# A nanobody at the helix and loop of an ASCH domain

A surface that mixes small, partly nonpolar side chains with charged ones poses a chemical problem: a binder gains by covering the former, but pays for stripping water from the latter. This site presents such a mixture on a short helix and its neighbouring loops. The target is an ASCH domain-containing protein from an unclassified Caudoviricetes virus, and the binder is a nanobody.

Target sequence: MLYNFKAQFVPAIRSGDKRQTIRAPRKSRHVRPGETVHIYTGPRFQPKKVGEAPCIEVVTIQLNLNDRTIQAHTEDESGAVLQVWTRCGAIEGQHPDRLAQADGFKDWEEMRSWFAQTHGPAGEFRGVLIKWDYGRFYPA

Starting nanobody: DVQLQESGGGLVQAGGSLRLSCAASGSISSIYAMGWWRQAPGKEREFVARINKYGDILLADSVKGRFTISIDSAENTLALQMNRLKPEDTAVYYCFAADYGMYWGQGTQVTVSS

Backbone model:
């Protein structure tokens, strides 16, 4: 499965800072665990390969961009919550800055702003979280 | 463009230590991260360690607790301290630098005898 990335993410992909991507649902399927994630950048008519790595996880993710109690969560196939990112200390979870950093952003605010700008100010984003194994990353 | 020169490889007994160095020169102001990969005979390249421009460190699970990565920004020199070496650490160790491109050193041999 081929995935194109904006140039701003290429250094973080090459360094292993970015080992995941969050994608919208689409008609064609996304990559599955054990399949290869092919990583590209550049314009559609002239894509440039960055590298490839095995996919290790694909799960549903919900982002709550409007400063809610829970900033993000992942779900299994049954809809049961797997992971939570929250700034609320009364709820068990990870700080949302950790999700943002894993996706190649400085912090949650940068990620939230990027998603709002890229997908419009919808306040919520639901898609798939795709993780690859950087230890087996093959650079182009 | 970035030029990378490794040094410090050699032969060591199991349980011993080595320190690898990598000097960077050229267009180094844009480097996002520097680190090490290794390749044993007949095996694919394997990630070892890297440090990014913010000082964040990533280590492969196989070397955690034994290897330490650091950078001397004044000298633009990357170091890999390798302790408690095992025969399975035997490989050619390549320094790399990453930005919008990927740059490699020529490699330095590390051999760990049992």
């Amino acid at each position: 499965m081929l995935y194109n990335f904006k140039a701003q993410f290429v250094p973080a992909i090459r360094s292993g800072d970015k080992r995941q991507t969050i994608r919208a649902p689409r008609k064609s399927r996304h990559v599955r665990p054990g399949e290869t994630v092919h990583i590209y950048t550049g314009p559609r008519f002239q894509p440039k390969k960055v590298g490839e790595a095995p996919c290790i996880e694909v799960v549903t993710i919900q982002l709550n961009l409007n400063d809610r109690t829970i900033q993000a969560h992942t779900e299994d196939e049954s809809g049961a919550v797997l992971q939570v990112w929250t700034r609320c200390g009364a709820i068990e979870g990870q700080h949302p800055d950790r999700l943002a950093q894993a996706d190649g952003f400085k912090d949650w605010e940068e990620m939230r702003s990027w998603f709002a700008q890229t997908h419009g100010p919808a306040g919520e984003f639901r898609g798939v979280l795709i993780k690859w194994d950087y230890g087996r990353f093959y650079p182009a | 463009d970035v030029q990378l020169q490794e040094s410090g490889g050699g032969l060591v007994q199991a349980g011993g230590s080595l320190r690898l160095s990598c000097a960077a020169s050229g267009s180094i102001s844009s480097i996002y991260a520097m680190g090490w990969w290794r390749q044993a005979p007949g095996k694919e390249r394997e990630f070892v360690a890297r440090i990014n421009k913010y000082g964040d460190i990533l280590l492969a699970d196989s070397v955690k607790g034994r290897f330490t990565i650091s950078i001397d920004s004044a000298e633009n020199t990357l170091a890999l301290q390798m302790n408690r070496l095992k025969p399975e650490d035997t490989a050619v160790y390549y320094c790399f630098a990453a930005d919008y491109g990927m740059y490699w050193g020529q490699g330095t041999q590390v051999t760990v005898s049992s």

All structures and effects described here come from computation, not experiment. Numbering runs sequentially along each chain, without an antibody scheme. Each trial is compared with the parent, the best design so far.

## CDR1 at the end of the helix

Trial 1 makes Y32L in CDR1, and the variant ranks worse. In the parent, Tyr32 lies against the target's Pro11, Ala12, Ser15 and Asp17 and hydrogen-bonds to Asp17. Leucine has neither the flat ring nor the hydroxyl, and no reliable binding mode emerges.

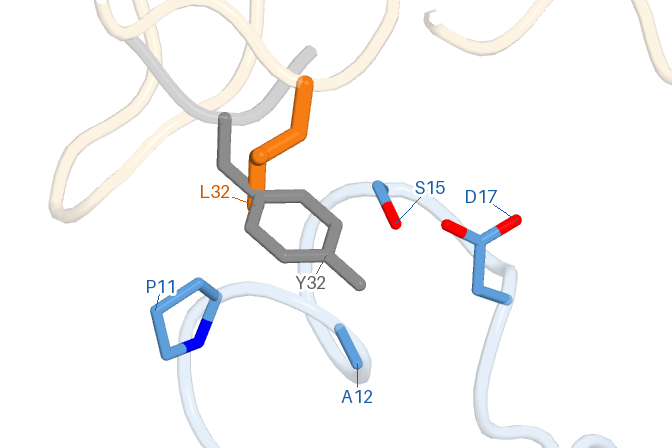
Y32L beside target Pro11, Ala12, Ser15 and Asp17, with the old side chain gray, the new one orange and target residues blue. These views use one predicted model apiece and draw its polar contacts as dashes; the description keeps to bonds found in a majority of the models.

With Y32E, trial 2 gives a far poorer predicted binder, again without a dependable placement. Glutamate would bring a negative charge near the target's Asp17, plausibly replacing a hydrogen bond with repulsion.

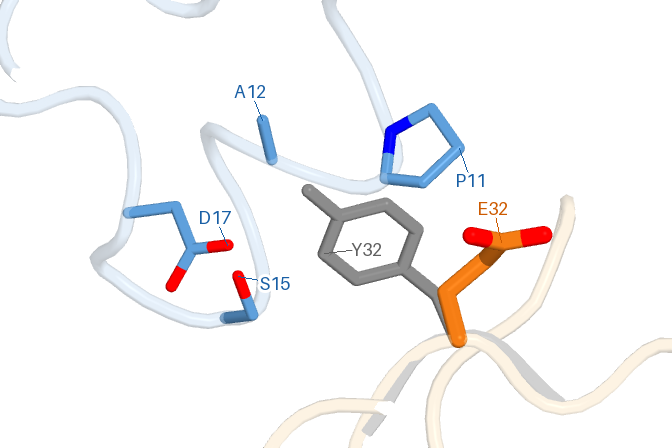
Y32E laid onto the parent's pose, near target Pro11, Ala12, Ser15 and Asp17.

## CDR2 and the charged surface

Trial 3 combines R50K+D56W in CDR2, and the modelled interface improves. Arg50 formed a salt bridge with the target's Asp17 and a hydrogen bond to the Ser15 backbone, but sat near the like-charged Arg19. Lys50 retains only the salt bridge. Asp56 had no steady partner, whereas Trp56 rests against the target's Gln101 and Lys106. Binder Leu58 loses contact with target Tyr134.

Reduced repulsion and added buried surface could both help, but their shares cannot be separated here. Both substitutions enter the parent.

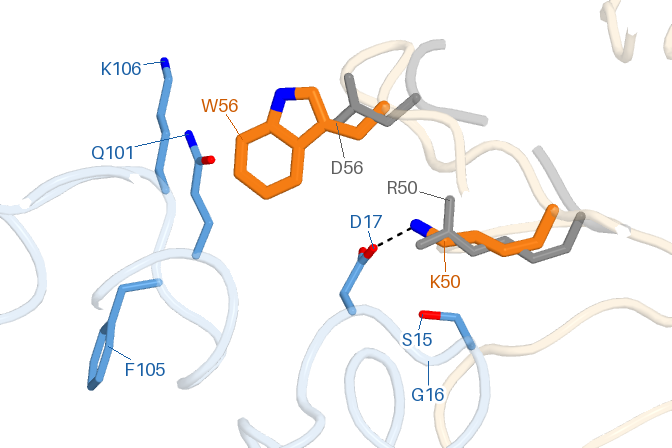
R50K+D56W with target Ser15, Gly16, Asp17, Gln101, Phe105 and Lys106.

N52F, in trial 4, is far inferior by the score. The binder's Asn52 touches and hydrogen-bonds to target Asp17. Phenylalanine is bulkier and cannot donate that bond, which may explain why the complex becomes uncertain.

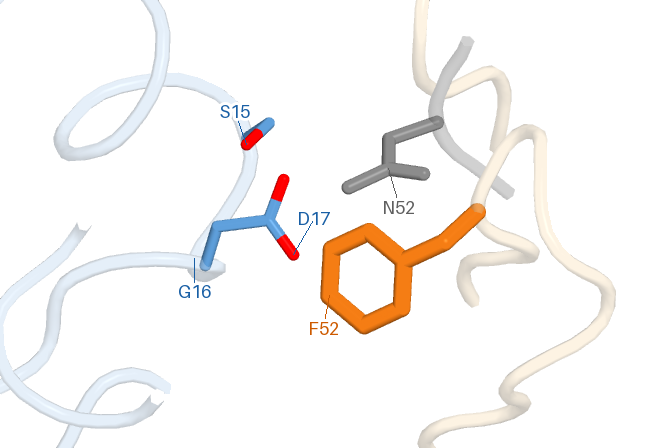
N52F near target Ser15, Gly16 and Asp17.

Trial 5 tries N52Y, which also ranks far worse and yields no trustworthy pose. Tyrosine can donate a hydrogen bond, but from much farther out than asparagine. Together, the two aromatic variants suggest that this position needs a compact donor.

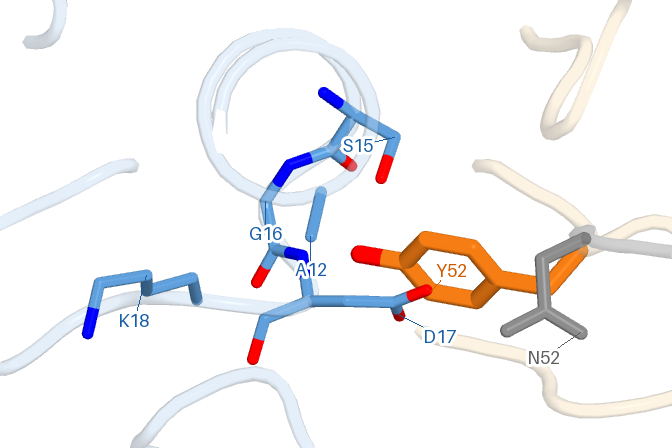
N52Y laid onto the parent's pose, near target Ala12, Ser15, Gly16, Asp17 and Lys18.

## The base of CDR3 and the CDR2 side chains

In trial 6, F96Y is expected to be a weaker binder. Phe96, in CDR3, only grazes the target's Arg14, Ser15 and Tyr134, while Tyr96 makes a hydrogen bond to the Ser15 backbone. These contacts do not explain the decline, so a new hydrogen bond is no guarantee of a better design.

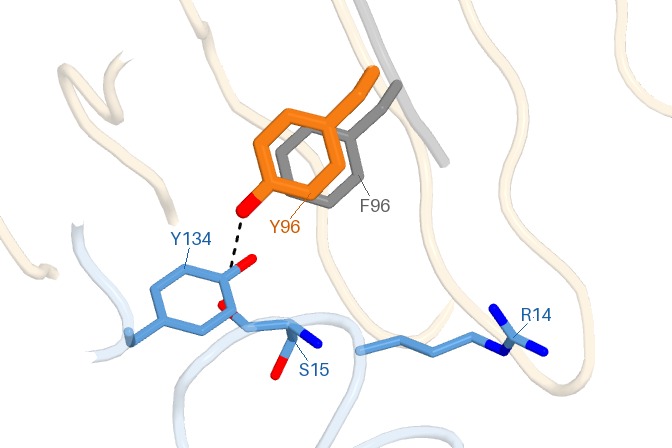
F96Y with target Arg14, Ser15 and Tyr134.

The modelled interface deteriorates sharply with W56E in trial 7. Trp56 covered the target's Gln101 and Lys106, whereas the glutamate variant has no settled position. Although glutamate could pair with lysine, the broad indole ring apparently suits these long side chains better.

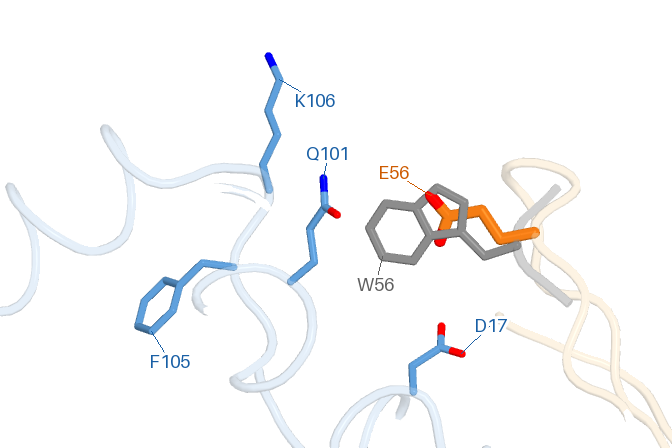
W56E near target Asp17, Gln101, Phe105 and Lys106.

Trial 8 introduces K50D and ranks far worse, with no reliable arrangement of the two proteins. Lys50 formed a salt bridge with target Asp17, so the reversal would set two carboxylates together, a likely source of repulsion.

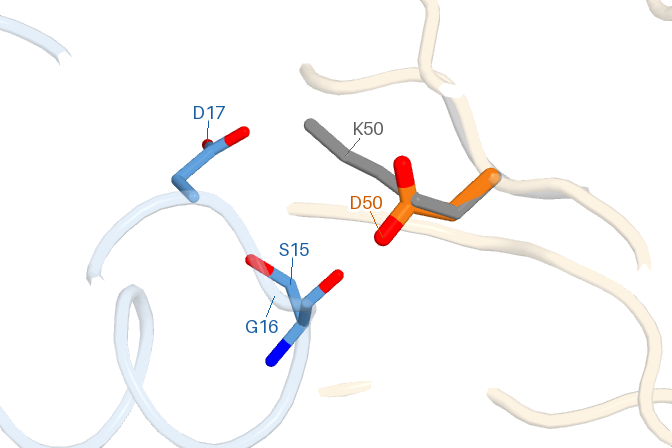
K50D laid onto the parent's pose, near target Ser15, Gly16 and Asp17.

## CDR1 and CDR3 along the helix

Y32M+Y100D, in trial 9, makes a much poorer predicted binder. The parent's Tyr100, in CDR3, lies against target Ala7 and Pro11 and has a backbone hydrogen bond with Arg14. Aspartate is ill suited to that nonpolar patch, and methionine cannot reproduce Tyr32's bond to Asp17. Either change could account for the unresolved pose.

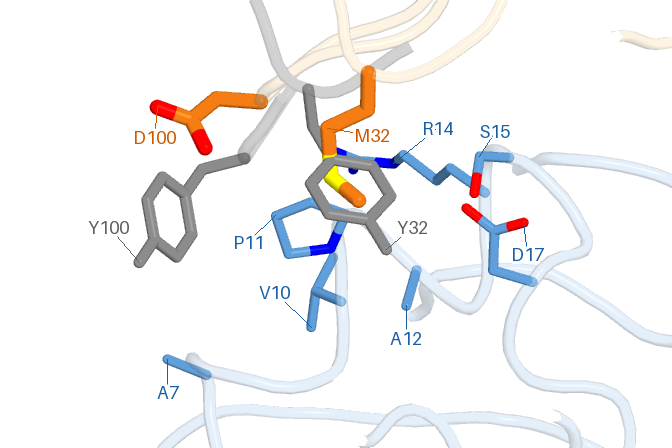
Y32M+Y100D with target Ala7, Val10, Pro11, Ala12, Arg14, Ser15 and Asp17.

Trial 10 makes Y32N, which is inferior by the score. Asn32 still touches the target's Pro11 but loses Ala12, Ser15 and Asp17, including the hydrogen bond. Asparagine is probably too short to span this surface, and a new contact between framework Phe47 and target Gly135 does not make up the difference.

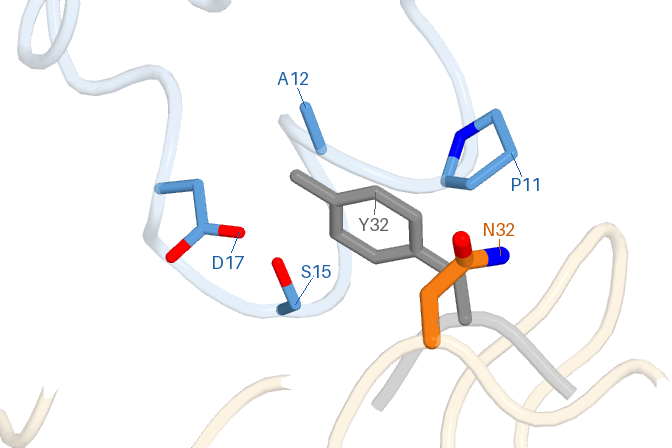
Y32N beside target Pro11, Ala12, Ser15 and Asp17.

For trial 11, Y32K+A33Q is expected to be a far weaker binder, and its placement is uncertain. Lysine might pair with target Asp17 but lacks Tyr32's ring. Glutamine adds bulk where Ala33 just brushed target Ser15. Neither effect is isolated.

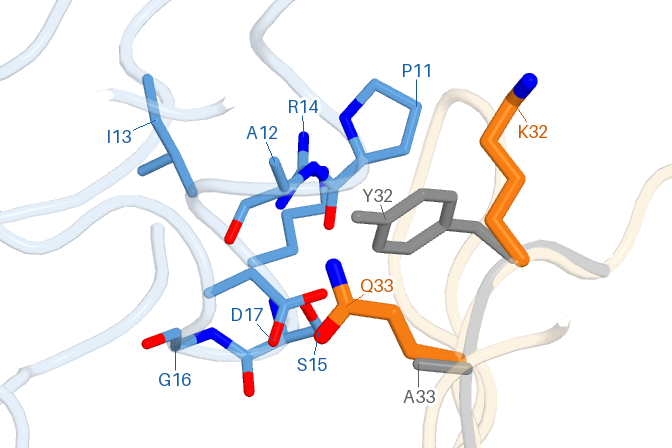
Y32K+A33Q laid onto the parent's pose, near the target stretch from Pro11 to Asp17.

Trial 12 pairs Y32I+F96E and ranks far worse, with no credible binding mode. Isoleucine cannot hydrogen-bond to target Asp17 as Tyr32 does, and glutamate puts a charge where Phe96 made light contacts. Both may contribute.

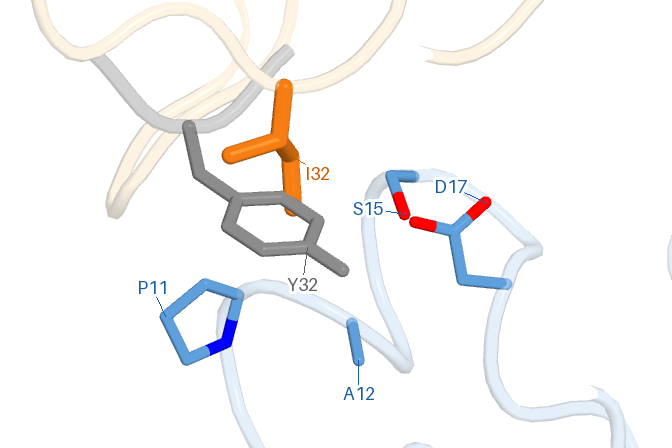
Y32I near target Pro11, Ala12, Ser15 and Asp17.

With N52F+Y100F in trial 13, the modelled interface deteriorates greatly and no dependable pose remains. Phe52 cannot donate to target Asp17, while Phe100 keeps a ring that could cover Ala7 and Pro11. Because N52F alone causes a large decline, this pair reveals little about Tyr100's hydroxyl.

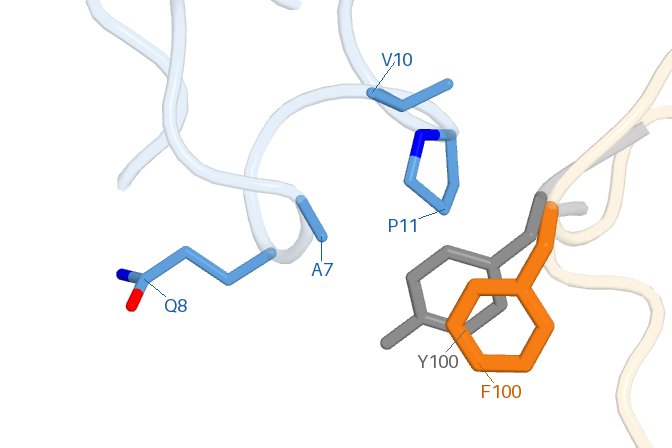
Y100F laid onto the parent's pose, near target Ala7, Gln8, Val10 and Pro11.

Trial 14, W56S+A98S, is far inferior by the score. Serine is too small to replace Trp56 against target Gln101 and Lys106, and Ser98 adds polarity where Ala98 in CDR3 nestled against Arg14 and Ser15. The variant cannot be placed reliably, and the cost may come from either site.

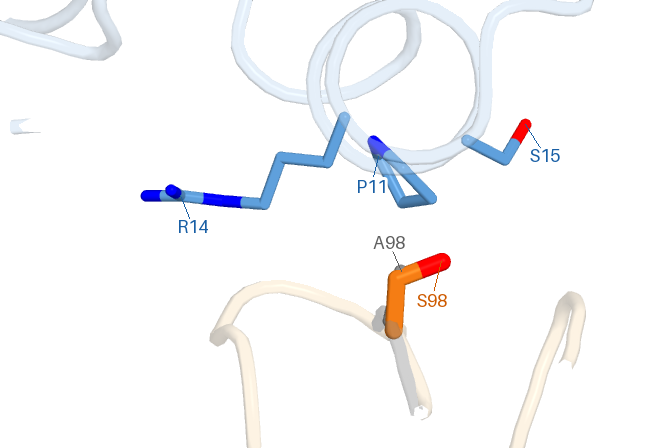
A98S near target Pro11, Arg14 and Ser15.

F96L+Y100E gives a far poorer predicted binder in trial 15, with an unsettled pose. Leucine trims the lightly engaged Phe96, and glutamate replaces the ring over target Ala7 and Pro11. As in trial 9, an acid at position 100 is a plausible liability but is not tested alone.

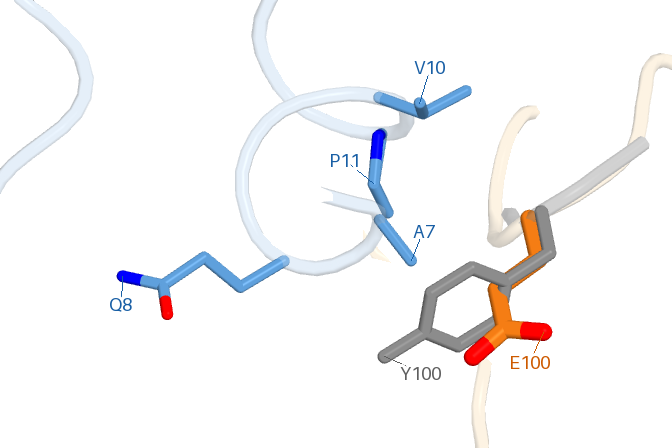
Y100E near target Ala7, Gln8, Val10 and Pro11.

## Around the target's Pro11, Ser15 and Asp17

Trial 16 makes K50L, which is expected to be a stronger binder. Lys50's salt bridge gives way to Leu50 resting against the target's Ser15 and Asp17. Elsewhere, binder Tyr54 gains contact with Lys106 and Phe96 settles against Ser15. Binder Tyr32, Ala98 and Met102 lose their contacts with Ser15, Arg14 and Pro139, respectively.

A salt bridge must repay the cost of desolvating its charges. Leucine may provide a snug fit more cheaply, while Tyr32 and Asn52 still give Asp17 polar partners. K50L is carried into the parent.

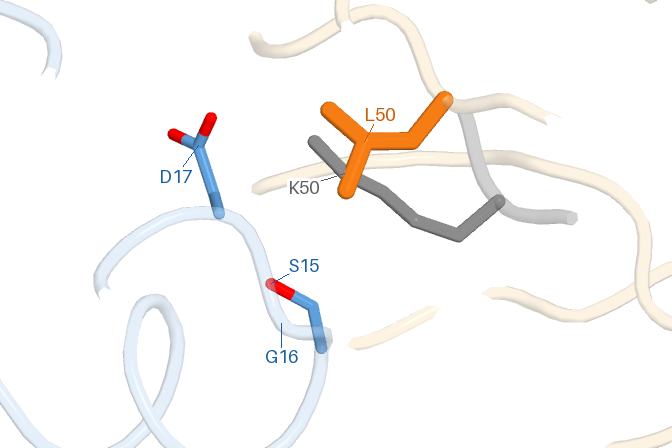
K50L with target Ser15, Gly16 and Asp17.

In trial 17, Y32F ranks far worse and leaves the complex poorly defined. Tyr32 in this parent touches target Pro11, Ala12 and Asp17 and hydrogen-bonds to Asp17. Phenylalanine removes only the hydroxyl, strongly suggesting that this bond matters and a ring alone is insufficient.

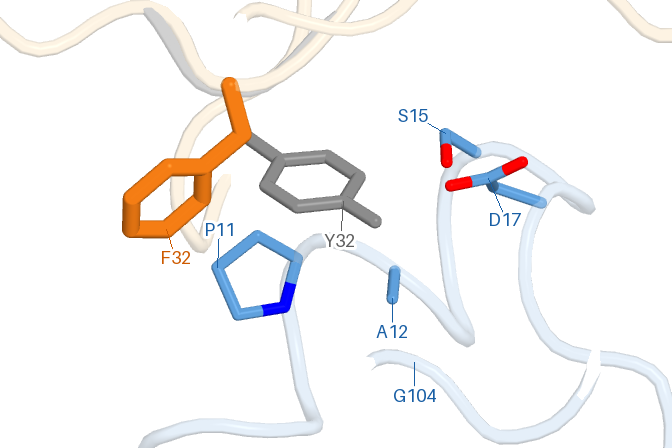
Y32F laid onto the parent's pose, near target Pro11, Ala12, Ser15, Asp17 and Gly104.

The modelled interface deteriorates markedly with D99S in trial 18, and no reliable pose is found. Asp99 only skims the target's Pro11, so its contacts do not explain the effect. It might instead support the shape of CDR3.

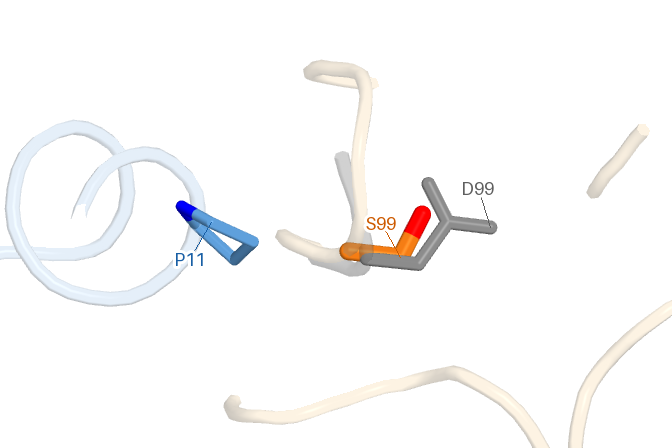
D99S near target Pro11.

## The whole interface

The best design comes from trial 16 and carries R50L+D56W relative to the start. It ranks far better than the starting nanobody, although its predicted interface is only moderately confident.

Final nanobody: DVQLQESGGGLVQAGGSLRLSCAASGSISSIYAMGWWRQAPGKEREFVALINKYGWILLADSVKGRFTISIDSAENTLALQMNRLKPEDTAVYYCFAADYGMYWGQGTQVTVSS

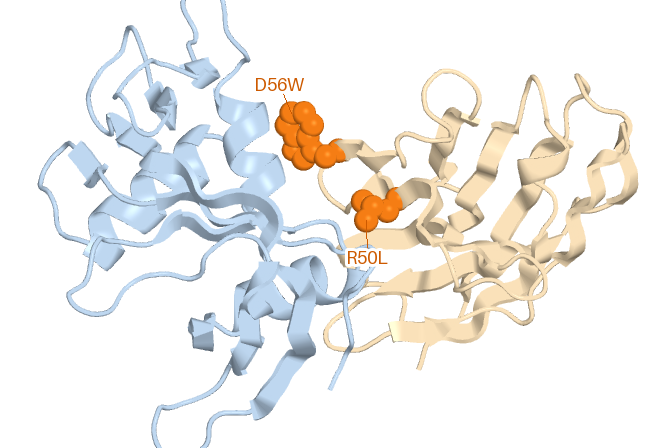
The final complex, with the target pale blue, the binder pale orange and side chains that differ from the start as orange spheres.

The predictions favor two hydrogen-bond partners for the target's Asp17: binder Tyr32, which also covers Pro11 and Ala12, and the compact Asn52. Beside them, position 50 does best with leucine against Ser15 and Asp17. Position 56 favors a broad aromatic side chain, with Trp56 finally lying against target Asp97 and Gln101 while Tyr54 meets Lys106.

Along the target helix, binder Tyr100 covers Ala7 and Val10, and Phe96, Ala98 and Met102 gather around Ser15. Framework Trp37 and Phe47 meet target Tyr134. These contacts look suited to largely nonpolar side chains, though most are not tested individually.

The predictions disfavor replacing Tyr32, putting aromatic rings at position 52, and placing acids at positions 32, 50 or 56. They also favor keeping Phe96 free of a hydroxyl and retaining Asp99, despite its slight contact with the target.